Fitting a minibinder to an acyl-ACP thioesterase

How can a helical binder cover a patch of strands and loops where aromatic and aliphatic side chains lie among lysines, arginines and glutamates? It must bury greasy surface while accommodating charges of both signs. The target is an acyl-ACP thioesterase from the Bacteroidota/Chlorobiota group, possibly just one domain of it.

Target sequence: MMPYTKNYFVHYFSTDIKRNLRVTSLMKFFEDIAVLQSENLNVGLDYYEKEKCAWVMYKWDVKIYKYPKFMDEIKIITIPNAYKKFYANRLFEVRDKNDELLAEGNSIWIFLNTENKRPKAVPQIFGELYEMNPDAEIINIENPEPPKKITHEKEFQVRYYDIDTNDHVNNVQYVEWALEAIPIEIKNNYLLKRLKTIYKKEVNLGDRIKSHAEIIEKENEIACYHLISNHETEACVIETYWER

Starting binder, 94 residues: DDDDDDRRRRRRSDDGGDDDLNDLIEELIDILVALRFGIEDPEDLQKKAIKIVQKILKRVAKDDDIDEDLIALAFDLVEDVQEILAKALKKKRR

Folding the sequences together gives this model.
Amino acid sequence: MMPYTKNYFVHYFSTDIKRNLRVTSLMKFFEDIAVLQSENLNVGLDYYEKEKCAWVMYKWDVKIYKYPKFMDEIKIITIPNAYKKFYANRLFEVRDKNDELLAEGNSIWIFLNTENKRPKAVPQIFGELYEMNPDAEIINIENPEPPKKITHEKEFQVRYYDIDTNDHVNNVQYVEWALEAIPIEIKNNYLLKRLKTIYKKEVNLGDRIKSHAEIIEKENEIACYHLISNHETEACVIETYWER
Amino acid sequence: DDDDDDRRRRRRSDDGGDDDLNDLIEELIDILVALRFGIEDPEDLQKKAIKIVQKILKRVAKDDDIDEDLIALAFDLVEDVQEILAKALKKKRR
Repeated sequence: MMPYTKNYFVHYFSTDIKRNLRVTSLMKFFEDIAVLQSENLNVGLDYYEKEKCAWVMYKWDVKIYKYPKFMDEIKIITIPNAYKKFYANRLFEVRDKNDELLAEGNSIWIFLNTENKRPKAVPQIFGELYEMNPDAEIINIENPEPPKKITHEKEFQVRYYDIDTNDHVNNVQYVEWALEAIPIEIKNNYLLKRLKTIYKKEVNLGDRIKSHAEIIEKENEIACYHLISNHETEACVIETYWER
Repeated sequence: DDDDDDRRRRRRSDDGGDDDLNDLIEELIDILVALRFGIEDPEDLQKKAIKIVQKILKRVAKDDDIDEDLIALAFDLVEDVQEILAKALKKKRR
């Protein structure tokens, strides 16, 4: 297995009001380094267009131990851990200049034929190029639960700028919609420490999206349960955990 | 450590067989994708899912050596498929 490493600078545009790297910016860095590894191995965007295939996100599990701040330089390491016929597991680590672990990500992806939207077997060349162990196992991500009692809600419309190169809403946009339903007081006074996502249904340009949240305050944390819906369909389910 | 089981069981089951949990997971993924993109009739997908769930339950009940993470993934997929199917079948009114 061949880890791939890139240094990232925490830009002004990627930080929140507290000058912390946004979790959504961090997730965009994860997607960036994964794409760059594929580009470096000549199985990037041109390959996907030619071969009529794509990876689509199934699940995220992201944990943040210490937030990178504006002007920090961080190291991100991505590890293509395992693949099976239709799906793959990719890991991420975030470290500071002292090699201290700041955050980590676990992700599960499904490989598709883009012409018919059916699962496609991962070509053997991916295992060879990434030097993957064929016996490696997927590290599972426990499903997030949807809200049981919605306490907060916001509406959005899918915009042109929400659509990525795969003609789909970018996976991180669903998290942004989820976070917008959380009261500003929580976002100002707590730090998001973990999020889990599952992506269930595609949404399209111009769709009206509802971001539903159930917020449960516990002694040492706040647990938020999120549903991103398009009409009556569940598009994405997210759990977020916050600590003071 | 029961690392020889997959290699040796195949004298009876020529090629690692039907009902391998990994194969059943792949069938669930096929259903999940079909539901995600709305490309098959939900009633047909439900029939497929019921058969796959029955096979998963039988496989897990008979074999104590299956990786717990693989079992967890299988049941998480079952849950996701079931939840999406429930919503899709509820909306089959014109």

All structures and binding outcomes here are computed rather than measured. Every mutation is in the binder, and each variant is compared with the parent sequence, meaning the best design so far.

What does the charge reversal p.Lys87Glu do in helix 4?

Prediction: It is favored by the calculation and is carried forward. Lysine forms a salt bridge with target Glu234, whereas glutamate puts a like charge beside it, so local contacts do not explain the gain. Shifts elsewhere may contribute, including a new salt bridge from binder Glu26 to target Lys85.

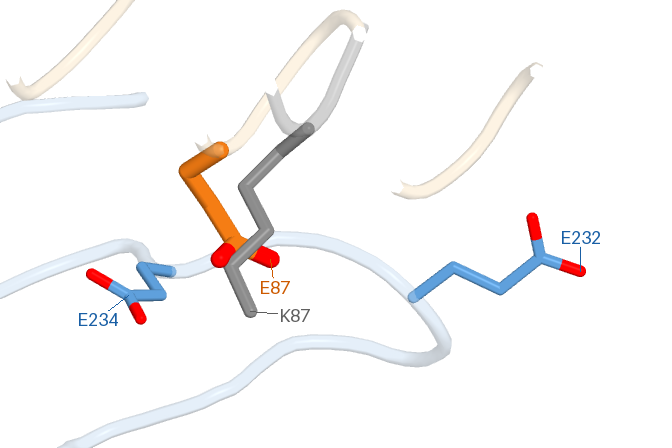
The p.Lys87Glu site near target Glu232 and Glu234, with the old side chain gray, the new one orange and target residues blue. The close-ups each come from a single predicted structure, whose polar contacts are dashed; the text follows the consensus of the predictions, so the two can differ.

Can p.Arg36Met replace a charged side chain in helix 2?

Prediction: The variant ranks far lower, with no reliable binding mode. Arg36 lies against target Val56, Lys200 and Lys201, hydrogen-bonds to the Met57 backbone and pairs with Glu202. Methionine offers a flexible chain but presumably cannot replace the polar guanidinium tip.

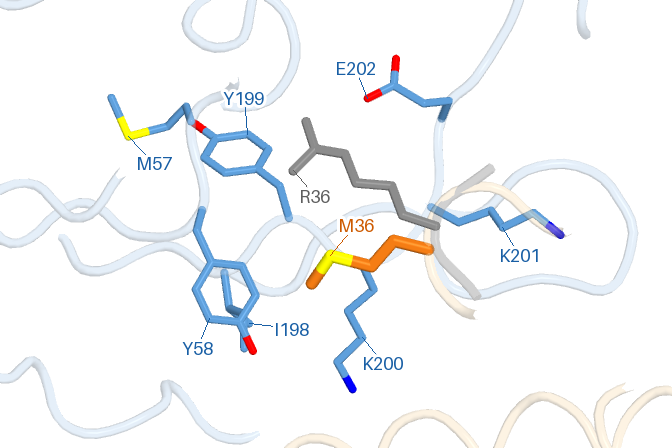
p.Arg36Met on the earlier pose, near target Met57, Lys200 and Glu202.

How does p.Val33Trp fare, one turn away?

Prediction: A large predicted loss follows, and the complex cannot be modelled with confidence. Val33 nestles against target Ile110, Leu112 and Pro119. This hydrophobic patch probably has too little room for an indole.

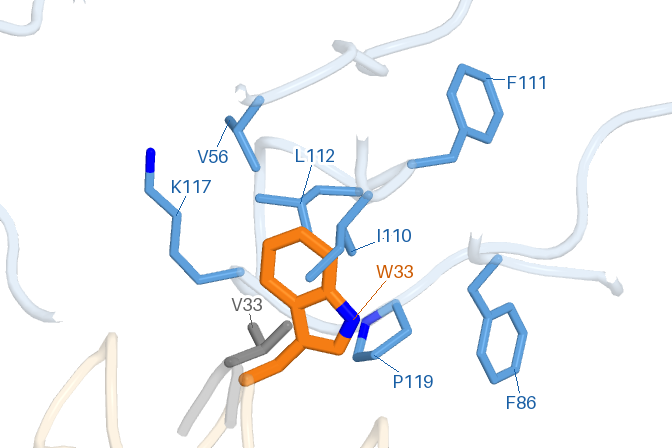
p.Val33Trp on the earlier pose, near target Ile110, Leu112 and Pro119.

What happens when p.Arg36Asn accompanies p.Glu40Asp?

Prediction: The pair is strongly disfavored by the calculation, leaving the binder's placement uncertain. In the parent sequence, Arg36 pairs with target Glu202, and the loop residue Glu40 with target Arg118. Both replacements are shorter and may fall short of these partners, but their effects cannot be separated.

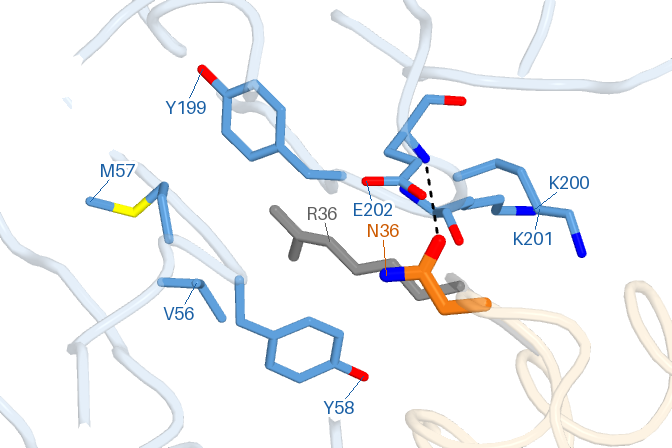
p.Arg36Asn near target Val56, Met57 and Glu202.

What about p.Arg36Tyr?

Prediction: This variant is predicted to bind much more weakly and has no dependable pose. Tyrosine can donate a hydrogen bond but has no positive charge for target Glu202. Together, the substitutions here suggest a need for arginine's reach and hydrogen-bonding tip.

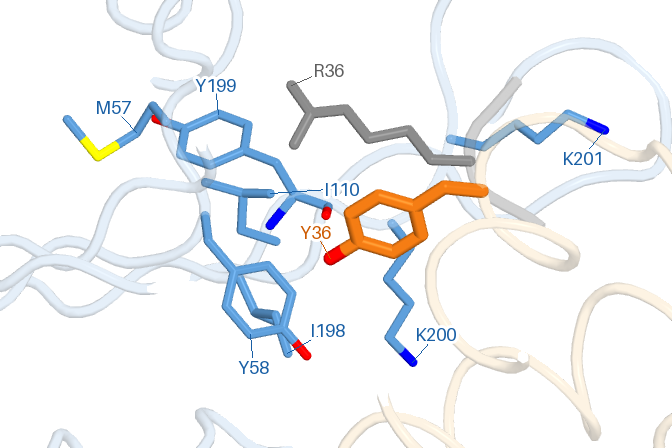
p.Arg36Tyr on the earlier pose, near target Met57, Tyr58 and Lys200.

How does helix 4 respond to p.Leu77Phe?

Prediction: It ranks far lower, and no convincing complex emerges. Leu77 rests against target Tyr87. Phenylalanine is hydrophobic too, so the difficulty probably lies in its larger, flatter shape.

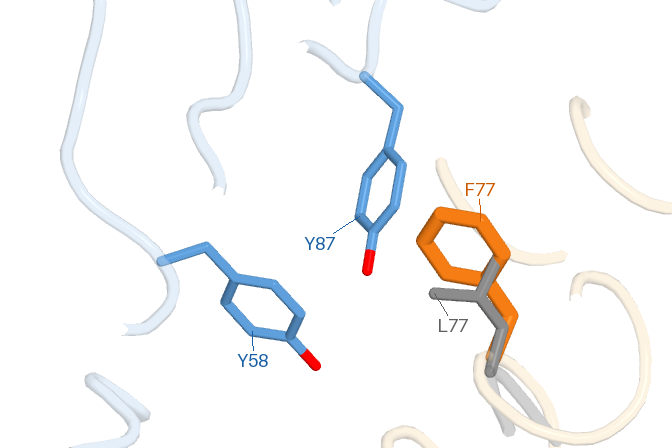
p.Leu77Phe on the earlier pose, near target Tyr58 and Tyr87.

What comes of combining p.Asp76Ser and p.Ile84Glu in the same helix?

Prediction: The pair is expected to enhance affinity, and both mutations enter the parent sequence. Asp76 hydrogen-bonds to target Asn140, while Ser76 makes a backbone hydrogen bond with Asn143. Glu84 retains isoleucine's contact with target Lys200 and adds a salt bridge to Lys201. An acid plausibly suits these lysines, although neither mutation can be credited alone.

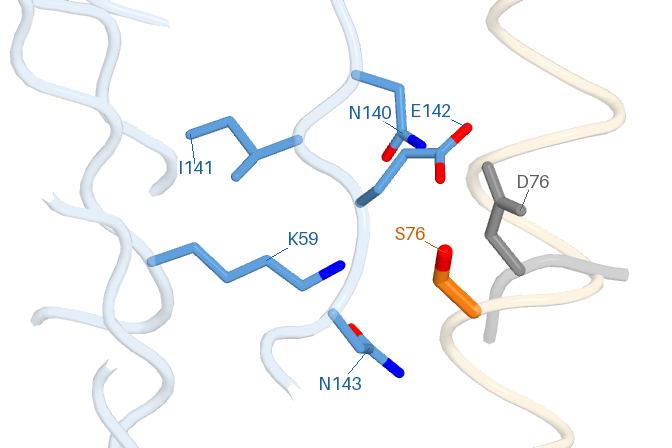
p.Asp76Ser near target Lys59, Asn140 and Asn143.

What does p.Glu26Lys do in helix 2?

Prediction: The calculation strongly disfavors it and finds no trustworthy pose. Glu26 lies against target Lys85 and Phe86. Lysine removes a hydrogen-bond acceptor and brings positive charge toward Lys85, and either change could hurt.

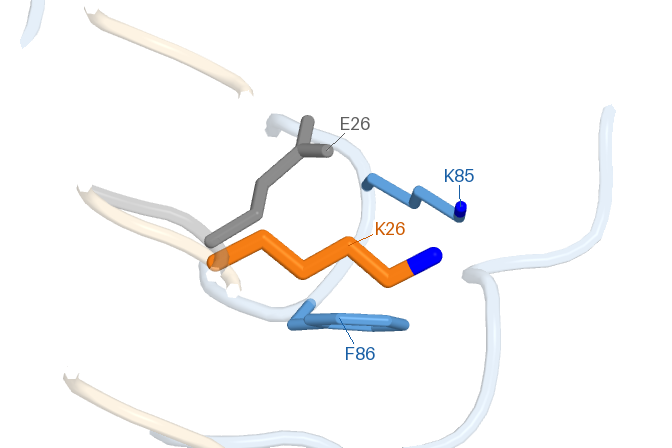
p.Glu26Lys on the earlier pose, near target Lys85 and Phe86.

How do p.Leu77Tyr and p.Glu83Met work together?

Prediction: They give a large predicted loss. Leu77 now touches target Tyr58, and tyrosine reaches both Tyr58 and Tyr87. Met83, however, gives up glutamate's salt bridge to target Lys200 and only grazes that residue and Asn143. Binder Asp30 also loses its pairing with target Arg118. The missing charge, the bulkier ring or both may be responsible.

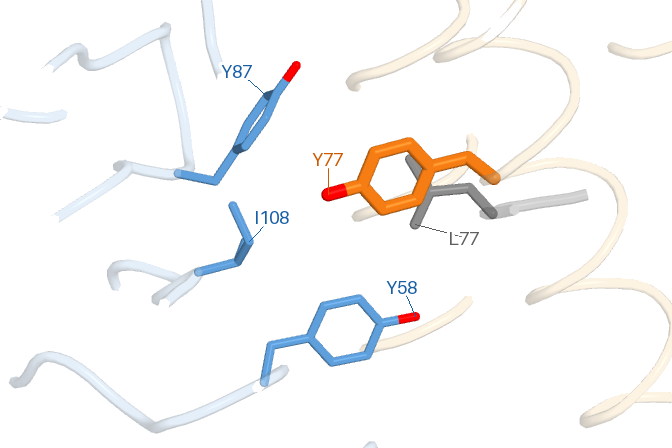
p.Leu77Tyr near target Tyr58 and Tyr87.

Does p.Arg7Met in helix 1 matter?

Prediction: The ranking is essentially unchanged, and the parent sequence stays. Neither side chain makes lasting contact with the target, which probably explains the indifference.

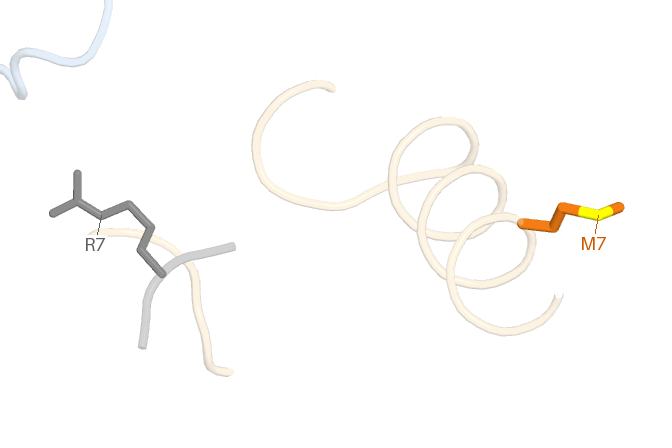
p.Arg7Met, with the old binder laid onto the new pose and no target residue close enough to draw.

What is the effect of p.Phe37Trp in helix 2?

Prediction: It is expected to reduce affinity sharply, and the binding mode becomes uncertain. Phe37 sits against target Leu112, Lys117 and Glu202. Tryptophan remains aromatic, but its fused rings may be too wide for that space.

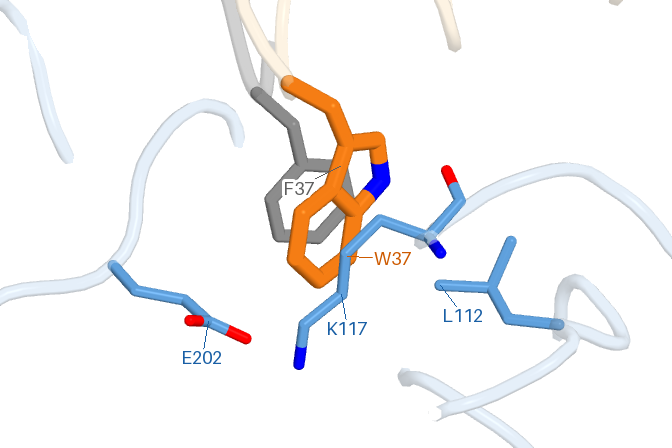
p.Phe37Trp on the earlier pose, near target Leu112, Lys117 and Glu202.

And p.Phe37Met with p.Ala72Leu?

Prediction: This variant ranks far below the parent sequence, without a credible pose. Methionine removes the flat ring beside target Leu112, while leucine adds bulk where Ala72 of helix 4 meets target Asn140. Either could spoil the fit.

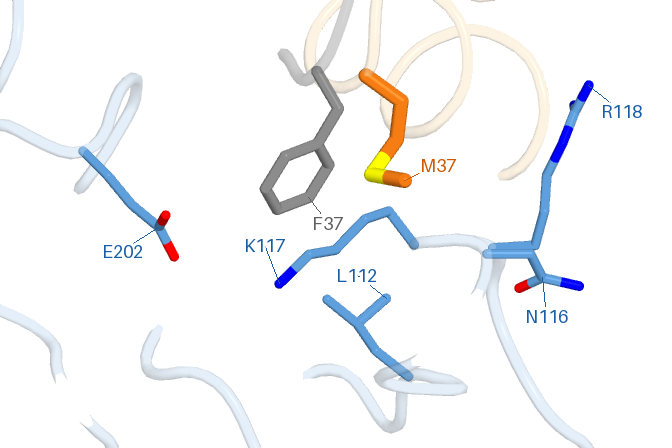
p.Phe37Met on the earlier pose, near target Leu112, Lys117 and Glu202.

What follows from p.Phe37Leu with p.Glu87Met?

Prediction: The predicted loss is large, and the binder cannot be placed reliably. Leucine offers target Leu112 and Lys117 less surface than phenylalanine. Glu87 by now pairs with target Lys201 and hydrogen-bonds to the Glu234 backbone, roles that methionine is ill suited to fill. The loss cannot be assigned to one mutation.

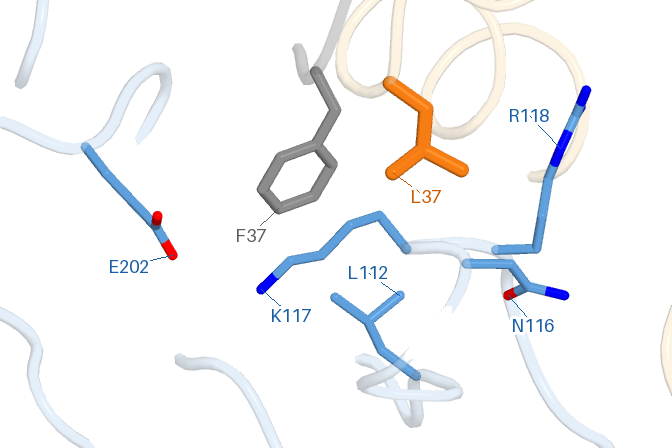
p.Phe37Leu on the earlier pose, near target Leu112, Lys117 and Arg118.

What if p.Phe37Leu comes with p.Leu77Gln instead?

Prediction: Binding is predicted to be much weaker, with no well-defined complex. Besides removing the ring at position 37, this variant puts a polar amide where Leu77 meets target Tyr58. Both changes plausibly weaken hydrophobic packing, and p.Phe37Leu is never tested alone.

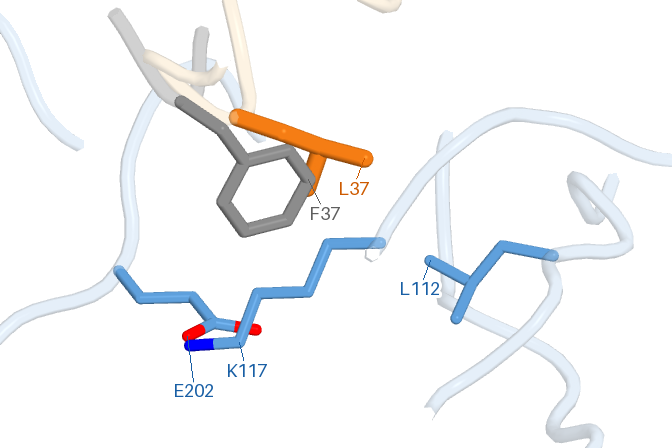
p.Phe37Leu near target Leu112, Lys117 and Glu202.

How does p.Asp30Val fare in helix 2?

Prediction: It is predicted to bind much more tightly and joins the parent sequence. Asp30 forms a salt bridge with target Arg118 and touches Pro119, whereas valine leans on Phe86. Binder Asp80 also gains contact with target Tyr58. Covering an aromatic ring is probably worth more here than the ion pair, especially as binder Glu40 still engages Arg118.

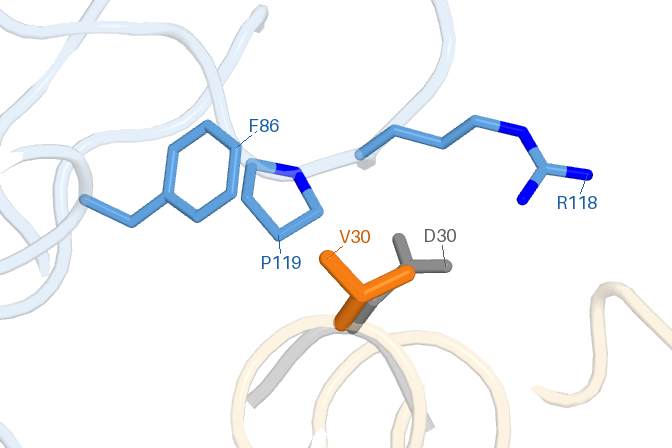
p.Asp30Val near target Phe86, Arg118 and Pro119.

What does the added hydroxyl of p.Phe37Tyr do?

Prediction: The variant ranks about level, so Phe37 stays. Tyrosine preserves the packing against target Leu112 and Lys117 and adds a hydrogen bond to Glu202, which may merely repay the cost of shedding water. A six-membered aromatic ring seems to be what suits this position.

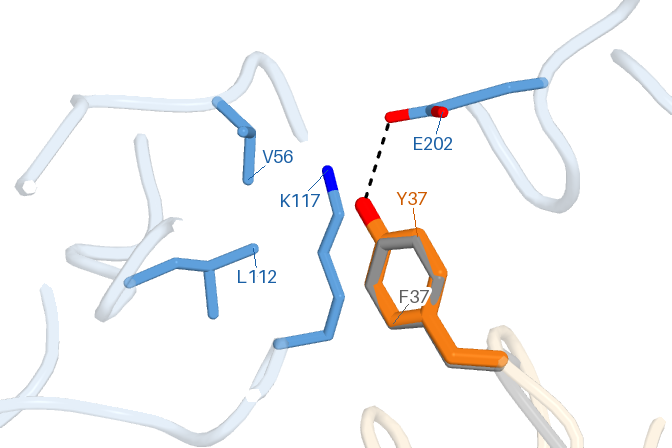
p.Phe37Tyr near target Leu112, Lys117 and Glu202.

What results from p.Asp4Gly with p.Glu26Ile?

Prediction: The calculation strongly disfavors the pair. Position 4, in helix 1, has no persistent target contact either way. Ile26 still touches target Lys85 and Phe86 but loses glutamate's hydrogen bonds to their backbone and its contact with Tyr87. That is the likelier cause, though glycine could also loosen the helix.

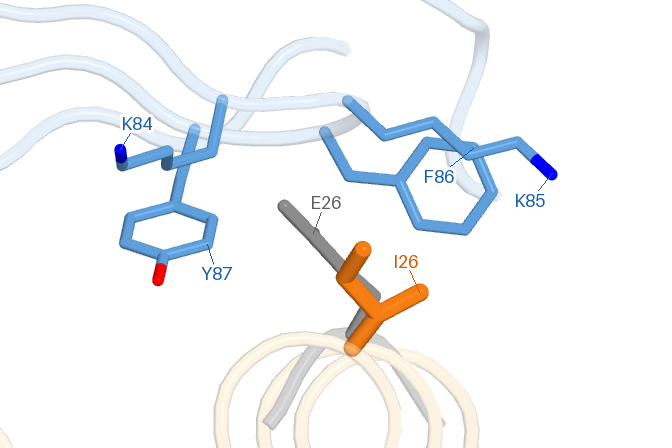
p.Glu26Ile near target Lys85, Phe86 and Tyr87.

How does p.Glu26Asp combine with p.Asp80Lys?

Prediction: The variant ranks far lower and yields no reliable complex. Aspartate keeps the charge of Glu26 but may not reach the backbone of target Lys85 and Phe86. Lysine replaces Asp80 of helix 4, which hydrogen-bonds to target Tyr58 and touches Ile198. Either mutation could account for the loss.

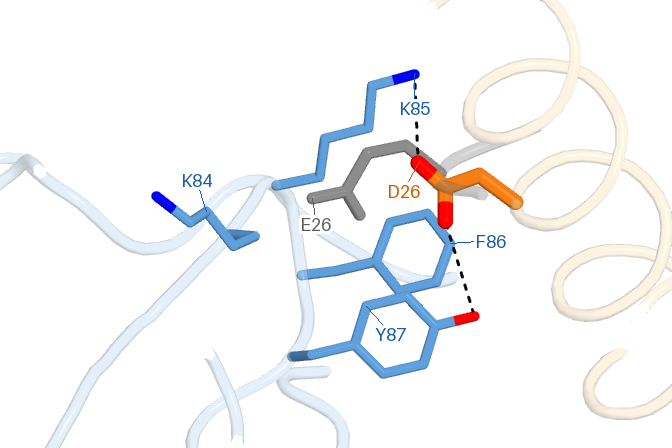
p.Glu26Asp near target Lys85, Phe86 and Tyr87.

The best design overall carries p.Asp30Val, p.Asp76Ser, p.Ile84Glu and p.Lys87Glu. It ranks far above the starting binder, and its interface is predicted with confidence.

Final sequence: DDDDDDRRRRRRSDDGGDDDLNDLIEELIVILVALRFGIEDPEDLQKKAIKIVQKILKRVAKDDDIDEDLIALAFSLVEDVQEELAEALKKKRR

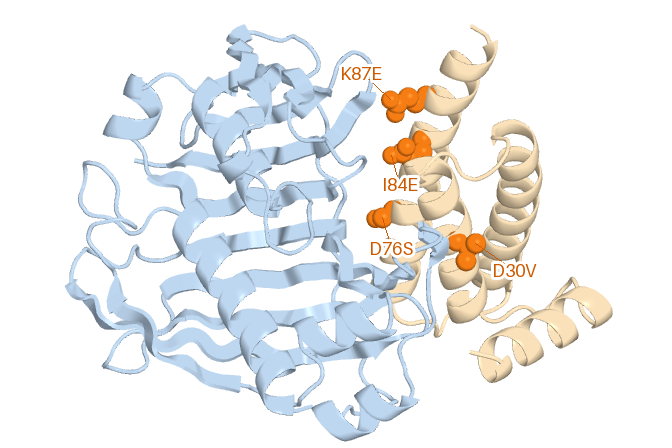
The final complex, with the target pale blue, the binder pale orange and side chains that differ from the start as orange spheres.

What does this target want from a binder? The predictions favor closely fitted hydrophobic side chains on helix 2: valine at 30 against target Phe86, valine at 33 against Ile110, Leu112 and Pro119, and phenylalanine or tyrosine at 37 against Leu112 and Lys117. They also favor long polar side chains at 26 and 36. In the final model, binder Glu26 hydrogen-bonds to the backbone of target Lys85 and Phe86, and binder Arg36 to that of Tyr199 and Lys200.

On helix 4, the calculations favor leucine at 77 against target Tyr58, and glutamates at 83, 84 and 87 facing target Lys200 and Lys201, although only position 87 among these acids is tested alone. Binder Glu40, Ser76 and Asp80 add polar contacts whose separate worth is unresolved. The predictions advise against tryptophan at 33 or 37, phenylalanine at 77, lysine at 26, and the tested replacements for Arg36.